A phenylalanine in a loop, flanked by helices bearing small alanines and several charged side chains, marked the site addressed on the target, a DUF1311 domain-containing protein from Enterobacterales. The binder was an antibody Fv. All structures and effects described here came from computation, and none was measured experimentally.

Target sequence: MKKTTLSLLLFAAGHASAAPSLMQAWPSCDIKAQHDAKGETGGSIRDPLQAHISVRVNVLQADISNARKARHLTESQSEQLWRHADRIRKDTDGYVKQQGFLSAAERASYDRELDDITGKLCRAVK

Starting Fv: VH: QITLKESGPTLVKPTQTLTLTCTVSGFSLTSYHVHWIRQPPGKALEWLGVILGNGNTLYNAAFMSRLTITKDNSKNQVVLTMNNMDPVDTATYYCARENRKMLALDYWGQGTLVTVSS VL: DIQMTQSPSSLSASVGDRVTITCKASQDIDNRLAWYQQKPGKAPKLLIYDASKRLTGVPDRFSGSGYGTDFTFTISSLQPEDIATYFCQQYFDLPLTFGQGTKLEIK

Computed backbone of the complex, before any changes:
């Protein structure tokens, strides 16, 4: 009896210019890895692109909360970023509930929004 | 009845800015995504970009530096603006609706031929 | 970018013939493929979506099949009004990309 679980939090293959520790500490800042992130379908998550967005939001919201605790963000900044990420999750869930899946345009649009939120976080935690 | 219709100039000189308007009927621009596609004479269709119901835009990287898509939901209009036109941009320009259930482009405008020439 | 390679580029057939057009994607696109008909001077008209599903009002002689990278479009019995260029298009990822088209002529 074997379960296969895909974990989509990658600290991955860091290197390059000495910054694997930044991406290990702040996984959402590895934009390339986050674009490739896969989530599991199951329950209310019925679409692979929905699962992708959901796991990205989970990683980003965790990083935002940790950045607030470490005083890299003010409470107001962290709440604003966290709520924006949460709206993206809710919008994505709404599309899938309404139409059964997420379109290529919708996924790409939300990945871009998540990249914007991530950029603000990653500048703050440097 | 669902319709889309492109309007704007048919002749543009090199370096000028093209502005085309897609006027839609029978559906709400807040509920559907609208794409711009062009077809150079005798060549394959080429995707330019999309504006989503929520107003977000995405562009083909090849045109991103000179392309803007906007809309006015209350006027049922989607507007394509393309700067620095060149003779290679001569094409028929279409707007098309992305269907919410099938995700294919189910309704297209008739197209408008834009010629870029001195 | 996902490239769509269509064959043949042109085809001559007689009324009543079975016509087959193929489309190959440069990567796996699941079933996210549409087929369009375009008559001279007109916009493309959607015929098939999700590789095999006919849009309402499209005659039964038009069909599609495939999954992954290899897709087929078939006209089971060619009619005179079917003279057109036919395109495949993927909608799996942006940019949306189209096959170069197959020009269909009647002998």
């Amino acid at each position: 009896m074997k379960k296969t679980t895909l974990s989509l939090l990658l600290f991955a293959a860091g290197h390059a210019s000495a910054a694997p520790s930044l991406m290990q500490a702040w996984p959402s800042c590895d934009i390339k890895a986050q674009h490739d992130a896969k989530g599991e379908t199951g329950g209310s998550i019925r679409d692979p692109l929905q699962a992708h967005i959901s796991v990205r939001v989970n990683v980003l919201q965790a990083d935002i909360s940790n950045a607030r605790k470490a005083r890299h963000l003010t409470e107001s900044q962290s709440e604003q970023l966290w709520r924006h990420a949460d709206r993206i999750r809710k919008d994505t869930d709404g599309y899938v509930k309404q139409q059964g899946f997420l379109s290529a345009a919708e996924r790409a649009s939300y990945d871009r929004e998540l990249d914007d939120i991530t950029g603000k976080l990653c500048r703050a935690v440097k | 009845q669902i319709t889309l219709k492109e309007s704007g100039p048919t002749l543009v000189k090199p370096t000028q800015t093209l502005t085309l308007t897609c006027t839609v009927s029978g559906f709400s621009l807040t509920s559907y995504h609208v794409h711009w596609i062009r077809q150079p004479p005798g060549k394959a269709l080429e995707w330019l970009g999309v504006i989503l119901g929520n107003g977000n835009t995405l562009y083909n990287a090849a045109f991103m530096s000179r392309l803007t898509i906007t809309k006015d939901n209350s006027k049922n209009q989607v507007v394509l603006t393309m700067n620095n036109m060149d003779p290679v941009d001569t094409a028929t320009y279409y707007c098309a609706r992305e269907n919410r259930k099938m995700l294919a482009l189910d309704y297209w405008g008739q197209g408008t031929l834009v010629t870029v020439s001195s | 970018d996902i490239q769509m390679t269509q064959s043949p580029s042109s085809l001559s057939a007689s009324v009543g013939d079975r016509v087959t057009i193929t489309c190959k994607a440069s990567q796996d696109i699941d079933n996210r493929l549409a087929w369009y008909q375009q008559k001279p001077g007109k916009a493309p008209k959607l015929l098939i979506y999700d590789a095999s599903k006919r849009l309402t009002g499209v005659p039964d002689r038009f069909s599609g099949s495939g999954y992954g990278t290899d897709f087929t479009f078939t006209i089971s019995s060619l009619q005179p009004e079917d003279i057109a260029t036919y395109f495949c298009q993927q909608y799996f990822d942006l940019p949306l990309t189209f096959g170069q088209g197959t020009k269909l002529e009647i002998k």

Numbering is sequential along each chain and follows no antibody scheme. Antibody residues are marked heavy-chain or light-chain, and unmarked residues belong to the target. Each step was built on and compared with the current lead, initially the starting Fv.

The first step, heavy-chain H33K/R100V, was expected to reduce affinity. In CDR-H1, lysine replaced the histidine's hydrogen bond to Glu106 with a salt bridge. In CDR-H3, however, valine only grazed the target, whereas arginine had touched Tyr95, hydrogen-bonded to Gln99 and made its own salt bridge to Glu106. The hydrogen bond from heavy-chain Glu98 to Ser103 also disappeared. These losses probably outweighed the gains, although the two substitutions were not separated.

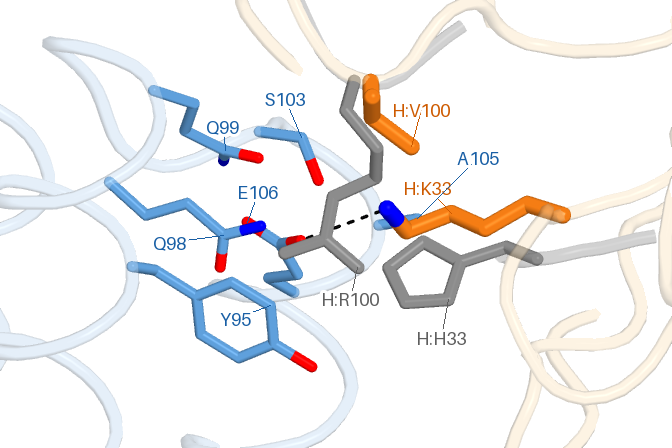
Heavy-chain H33K/R100V near Tyr95, Gln99 and Glu106, with old side chains gray, new ones orange and target residues blue. The close-ups each come from a single predicted structure, whose polar contacts are dashed; the description keeps to bonds found in a majority of the models.

Predicted affinity was also lower with light-chain R32F. The CDR-L1 arginine had lain just within reach of Asp47 and Phe101, while phenylalanine found no lasting partner. A positive charge may have suited the nearby aspartate better than a ring did.

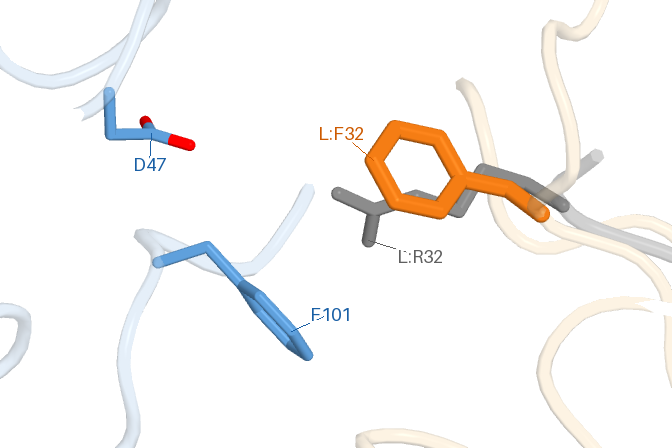
Light-chain R32F with Asp47 and Phe101.

Light-chain L94I left predicted affinity essentially unchanged. Both isomers rested against Ala104, Ala105 and Ala108, suggesting that this nonpolar patch accepted either branching pattern from CDR-L3. The starting Fv remained the current lead.

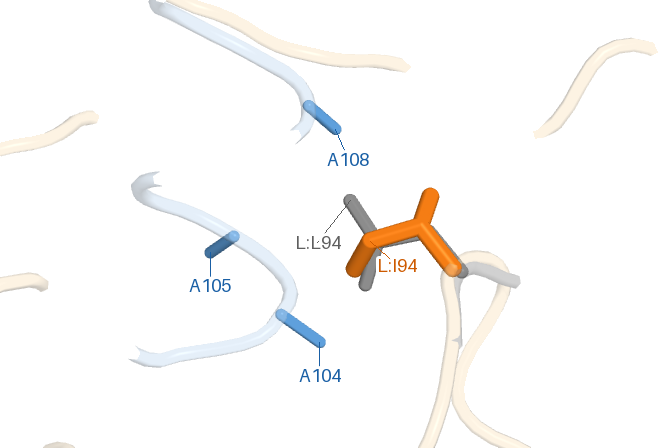
Light-chain L94I beside Ala104, Ala105 and Ala108.

Heavy-chain L58F, in CDR-H2, was predicted to boost binding. Leucine had covered Ala105, Ala108 and Ser109. Phenylalanine gave up Ala105 but extended to Arg112, and light-chain Phe92 gained contact with Pro48. The broader ring plausibly fitted this stretch of helix better, and the variant became the current lead.

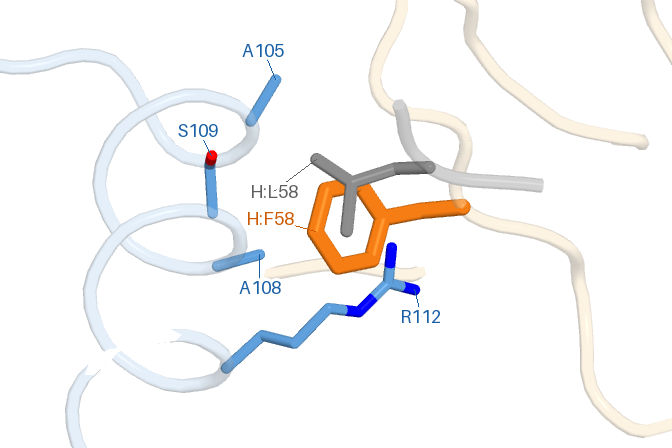
Heavy-chain L58F with Ala105, Ala108, Ser109 and Arg112.

Combining heavy-chain E98D with light-chain F92M was predicted to destabilize the complex. The shorter aspartate in CDR-H3 lost the glutamate's hydrogen bond to Ser103, whereas methionine in CDR-L3 preserved the contacts with Pro48 and Leu49. The missing bond was the likelier cause, though the pair could not establish this.

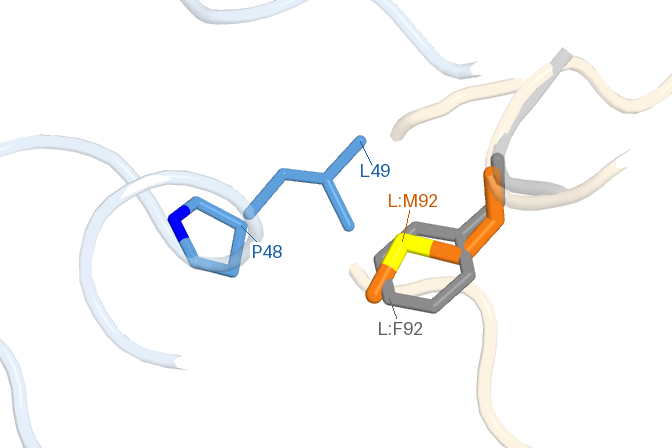
Light-chain F92M beside Pro48 and Leu49.

Heavy-chain R100K/M102Q had little effect on predicted binding. Lysine lacked the arginine's hydrogen bond to Gln99, and glutamine, like the methionine before it, merely brushed Phe101. Neither original CDR-H3 side chain appeared essential, but the pair was not adopted.

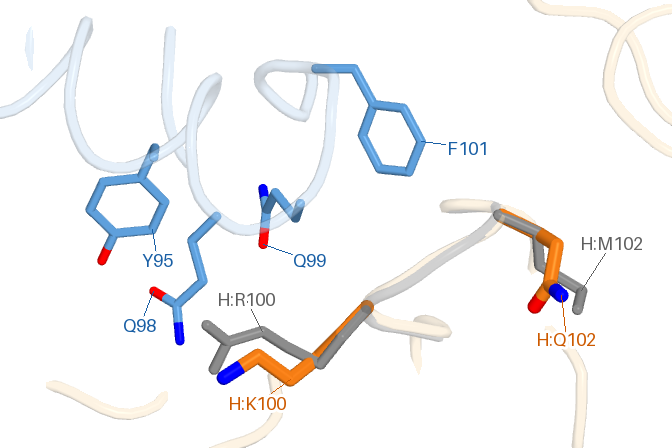
Heavy-chain R100K/M102Q with Tyr95, Gln98, Gln99 and Phe101.

Heavy-chain L52V together with light-chain F92L was expected to reduce affinity. Valine maintained the CDR-H2 contact with Ala105, but the new light-chain leucine held only Leu49 and let go of Pro48. Light-chain Leu94 also lost Ala105 and Ala108. The smaller side chains may have loosened the fit beyond what a new hydrogen bond from light-chain Arg32 to the Leu102 backbone could offset.

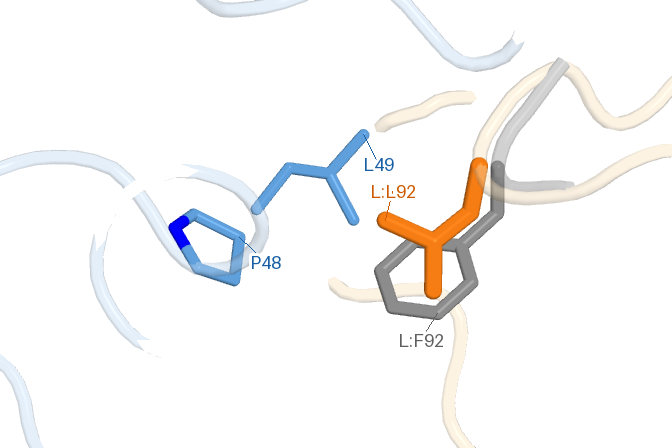
Light-chain F92L with Pro48 and Leu49.

With heavy-chain R100K alone, predicted affinity stayed about the same. The hydrogen bond to Gln99 was again lost without evident cost, supporting the inference that it contributed little. The current lead kept its arginine.

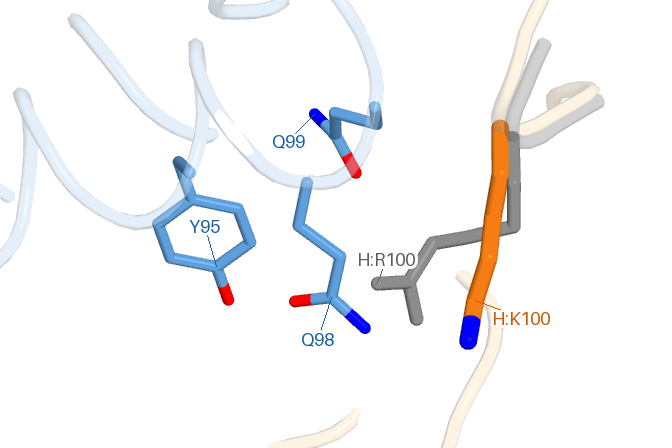
Heavy-chain R100K near Tyr95, Gln98 and Gln99.

Light-chain L94R was predicted to diminish binding sharply. The variant could not be placed reliably on the target, so its contacts were unknown. Leucine had covered Ala104, Ala105 and Ala108, a patch that presumably offered a long, charged side chain neither room nor a compensating charge.

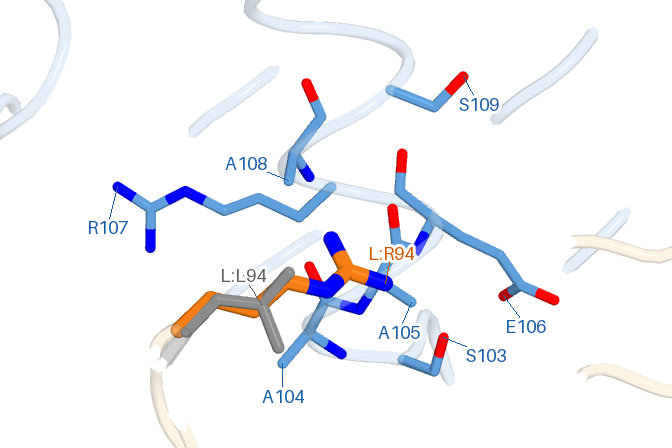
Light-chain L94R laid onto the current lead's pose, with target residues Ser103 through Ser109.

No appreciable change in affinity was expected from heavy-chain M102V, and it was not kept. Valine, like methionine, only skimmed Phe101, consistent with a position at the edge of the interface.

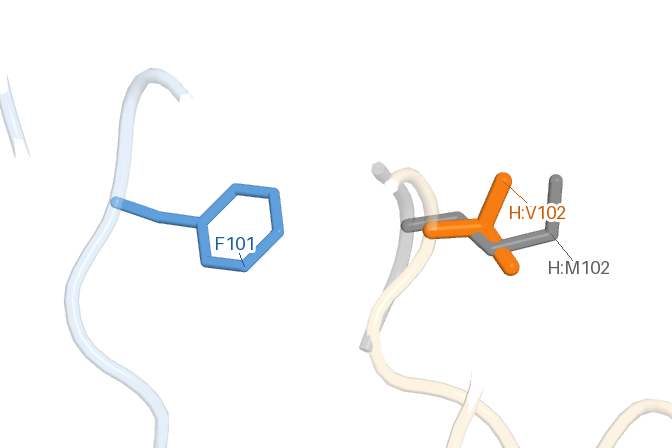
Heavy-chain M102V near Phe101.

Heavy-chain E98P lowered predicted affinity. Proline removed a negative charge from the vicinity of Glu106, but it also gave up the hydrogen bond to Ser103 and made no persistent contact. Together with the earlier aspartate variant, this suggested that reaching Ser103 mattered more than relieving repulsion. Proline may also have constrained the loop.

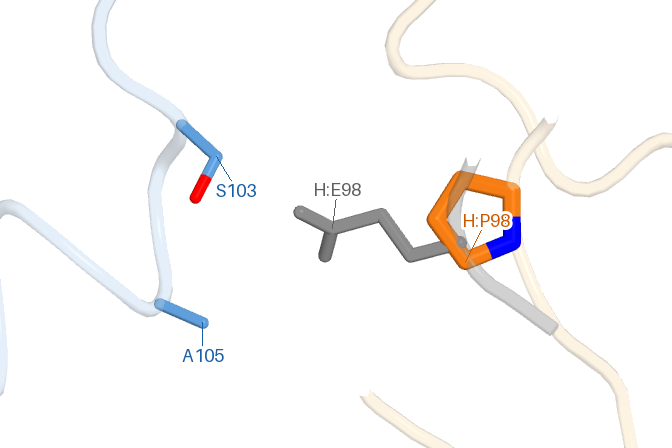
Heavy-chain E98P with Ser103 and Ala105.

Light-chain D30Y/D93W was expected to enhance affinity. Tyrosine in CDR-L1 lay against Pro48, as aspartate had. In CDR-L3, tryptophan exchanged a salt bridge to Arg107 for packing across Leu49, His52 and Arg107, while light-chain Leu94 lost touch with Ala108. The wide indole surface offered the more obvious explanation, but neither substitution was tested alone. Both entered the current lead.

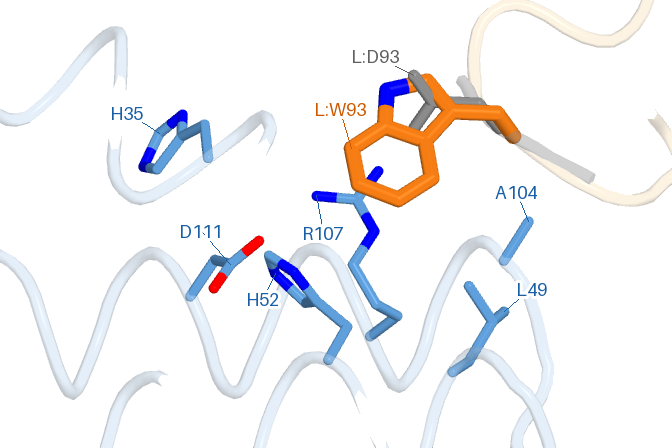
Light-chain D93W among His35, Leu49, His52, Ala104, Arg107 and Asp111.

Heavy-chain M102K was predicted to be roughly neutral and was set aside. Neither methionine nor lysine engaged the target consistently in this background, so the added charge apparently had no partner.

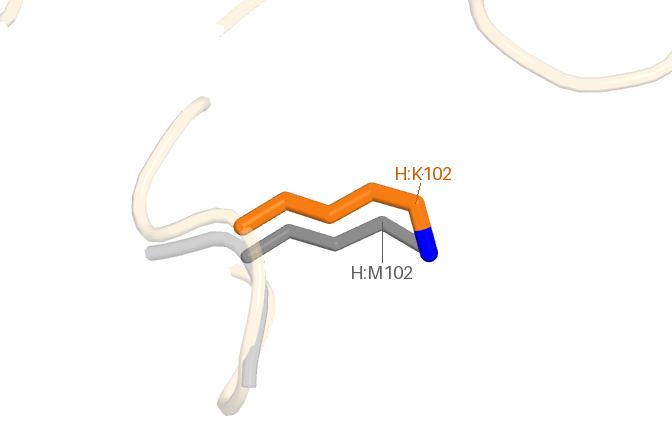
Heavy-chain M102K, with no target residue close enough to be drawn.

Predicted affinity was higher with heavy-chain L103G, which was carried forward. The CDR-H3 leucine had pressed against Phe101 and Ser103, whereas glycine scarcely reached Phe101, and light-chain Arg32 also lost its packing against that ring. The contacts did not explain the gain. Relief of crowding or a change in loop shape was possible.

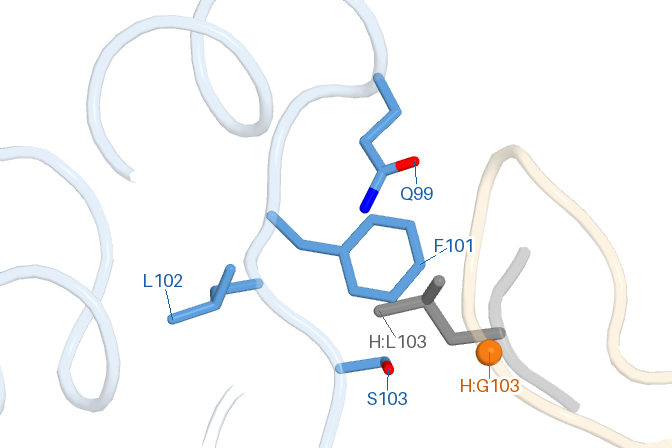
Heavy-chain L103G with Gln99, Phe101, Leu102 and Ser103.

Pairing heavy-chain V50I with light-chain F92W left the predicted stability of the complex about level. Isoleucine in CDR-H2 touched Ala105 as valine had, and tryptophan covered Pro48 and Leu49 as phenylalanine had. The extra bulk reached no new partners, and the current lead stood.

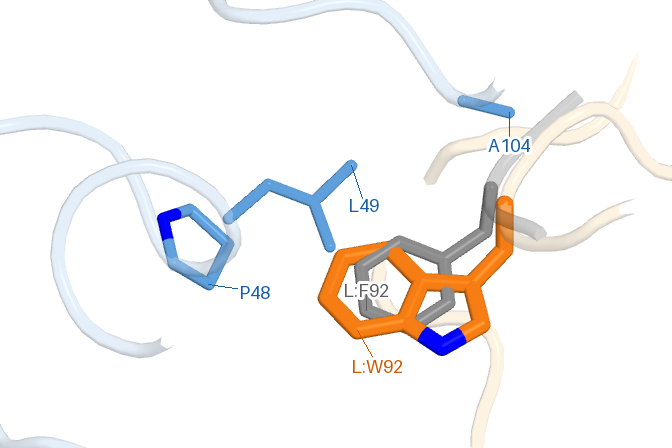
Light-chain F92W with Pro48, Leu49 and Ala104.

Heavy-chain M102Q/G103N made little difference to predicted affinity and was not adopted. Glutamine stayed at the fringe of Phe101, while asparagine restored contact with Phe101 and Ser103. Since these contacts returned without apparent penalty, the earlier gain may have reflected removal of the bulky, nonpolar leucine more than any need for glycine.

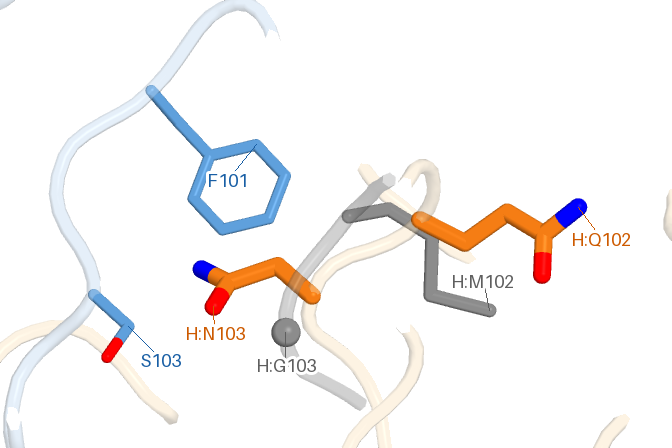
Heavy-chain M102Q/G103N beside Phe101 and Ser103.

The best design overall carried heavy-chain L58F/L103G and light-chain D30Y/D93W. Its predicted affinity was far higher than that of the starting Fv, and its interface was modelled with confidence.

Final Fv: VH: QITLKESGPTLVKPTQTLTLTCTVSGFSLTSYHVHWIRQPPGKALEWLGVILGNGNTFYNAAFMSRLTITKDNSKNQVVLTMNNMDPVDTATYYCARENRKMGALDYWGQGTLVTVSS VL: DIQMTQSPSSLSASVGDRVTITCKASQDIYNRLAWYQQKPGKAPKLLIYDASKRLTGVPDRFSGSGYGTDFTFTISSLQPEDIATYFCQQYFWLPLTFGQGTKLEIK

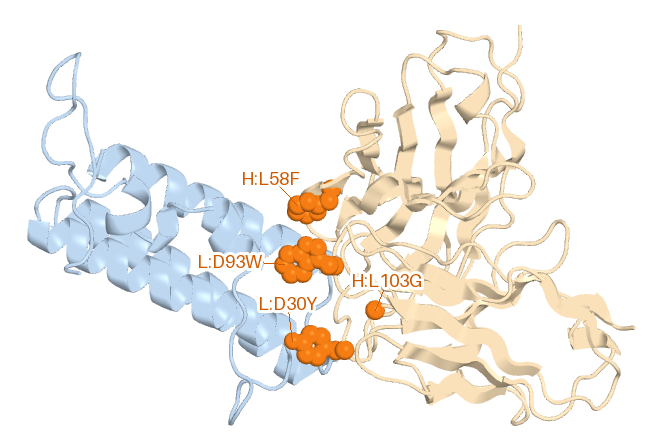
The whole final complex, with the target pale blue, the binder pale orange and the side chains that differ from the start as orange spheres.

Overall, the predictions favored nonpolar coverage of the alanine patch, with aromatic rings around it. Ala104 and Ala105 were met by medium-sized aliphatic side chains at light-chain position 94 (leucine or isoleucine) and heavy-chain positions 50 and 52. Heavy-chain Phe58 spanned Ala108, Ser109 and Arg112, while light-chain Tyr30, Phe92 and Trp93 together covered Pro48, Leu49, His52 and Arg107. Among polar contacts, the predictions favored heavy-chain Glu98, long enough to reach Ser103, and light-chain Arg32, which finally formed a salt bridge with Asp47. Hydrogen bonds from heavy-chain His33 to Glu106 and heavy-chain Asn56 to Ser109 persisted but were not tested in isolation.

Opposite Phe101, glycine or asparagine was preferred to leucine at heavy-chain position 103, and heavy-chain position 102 tolerated every replacement tried. The predictions argued most strongly against arginine on the alanine patch. They also disfavored losing the bond to Ser103, replacing the positive charge beside Asp47 with a ring and, on the evidence of paired substitutions only, giving up the aromatic side chain over Pro48 and Leu49.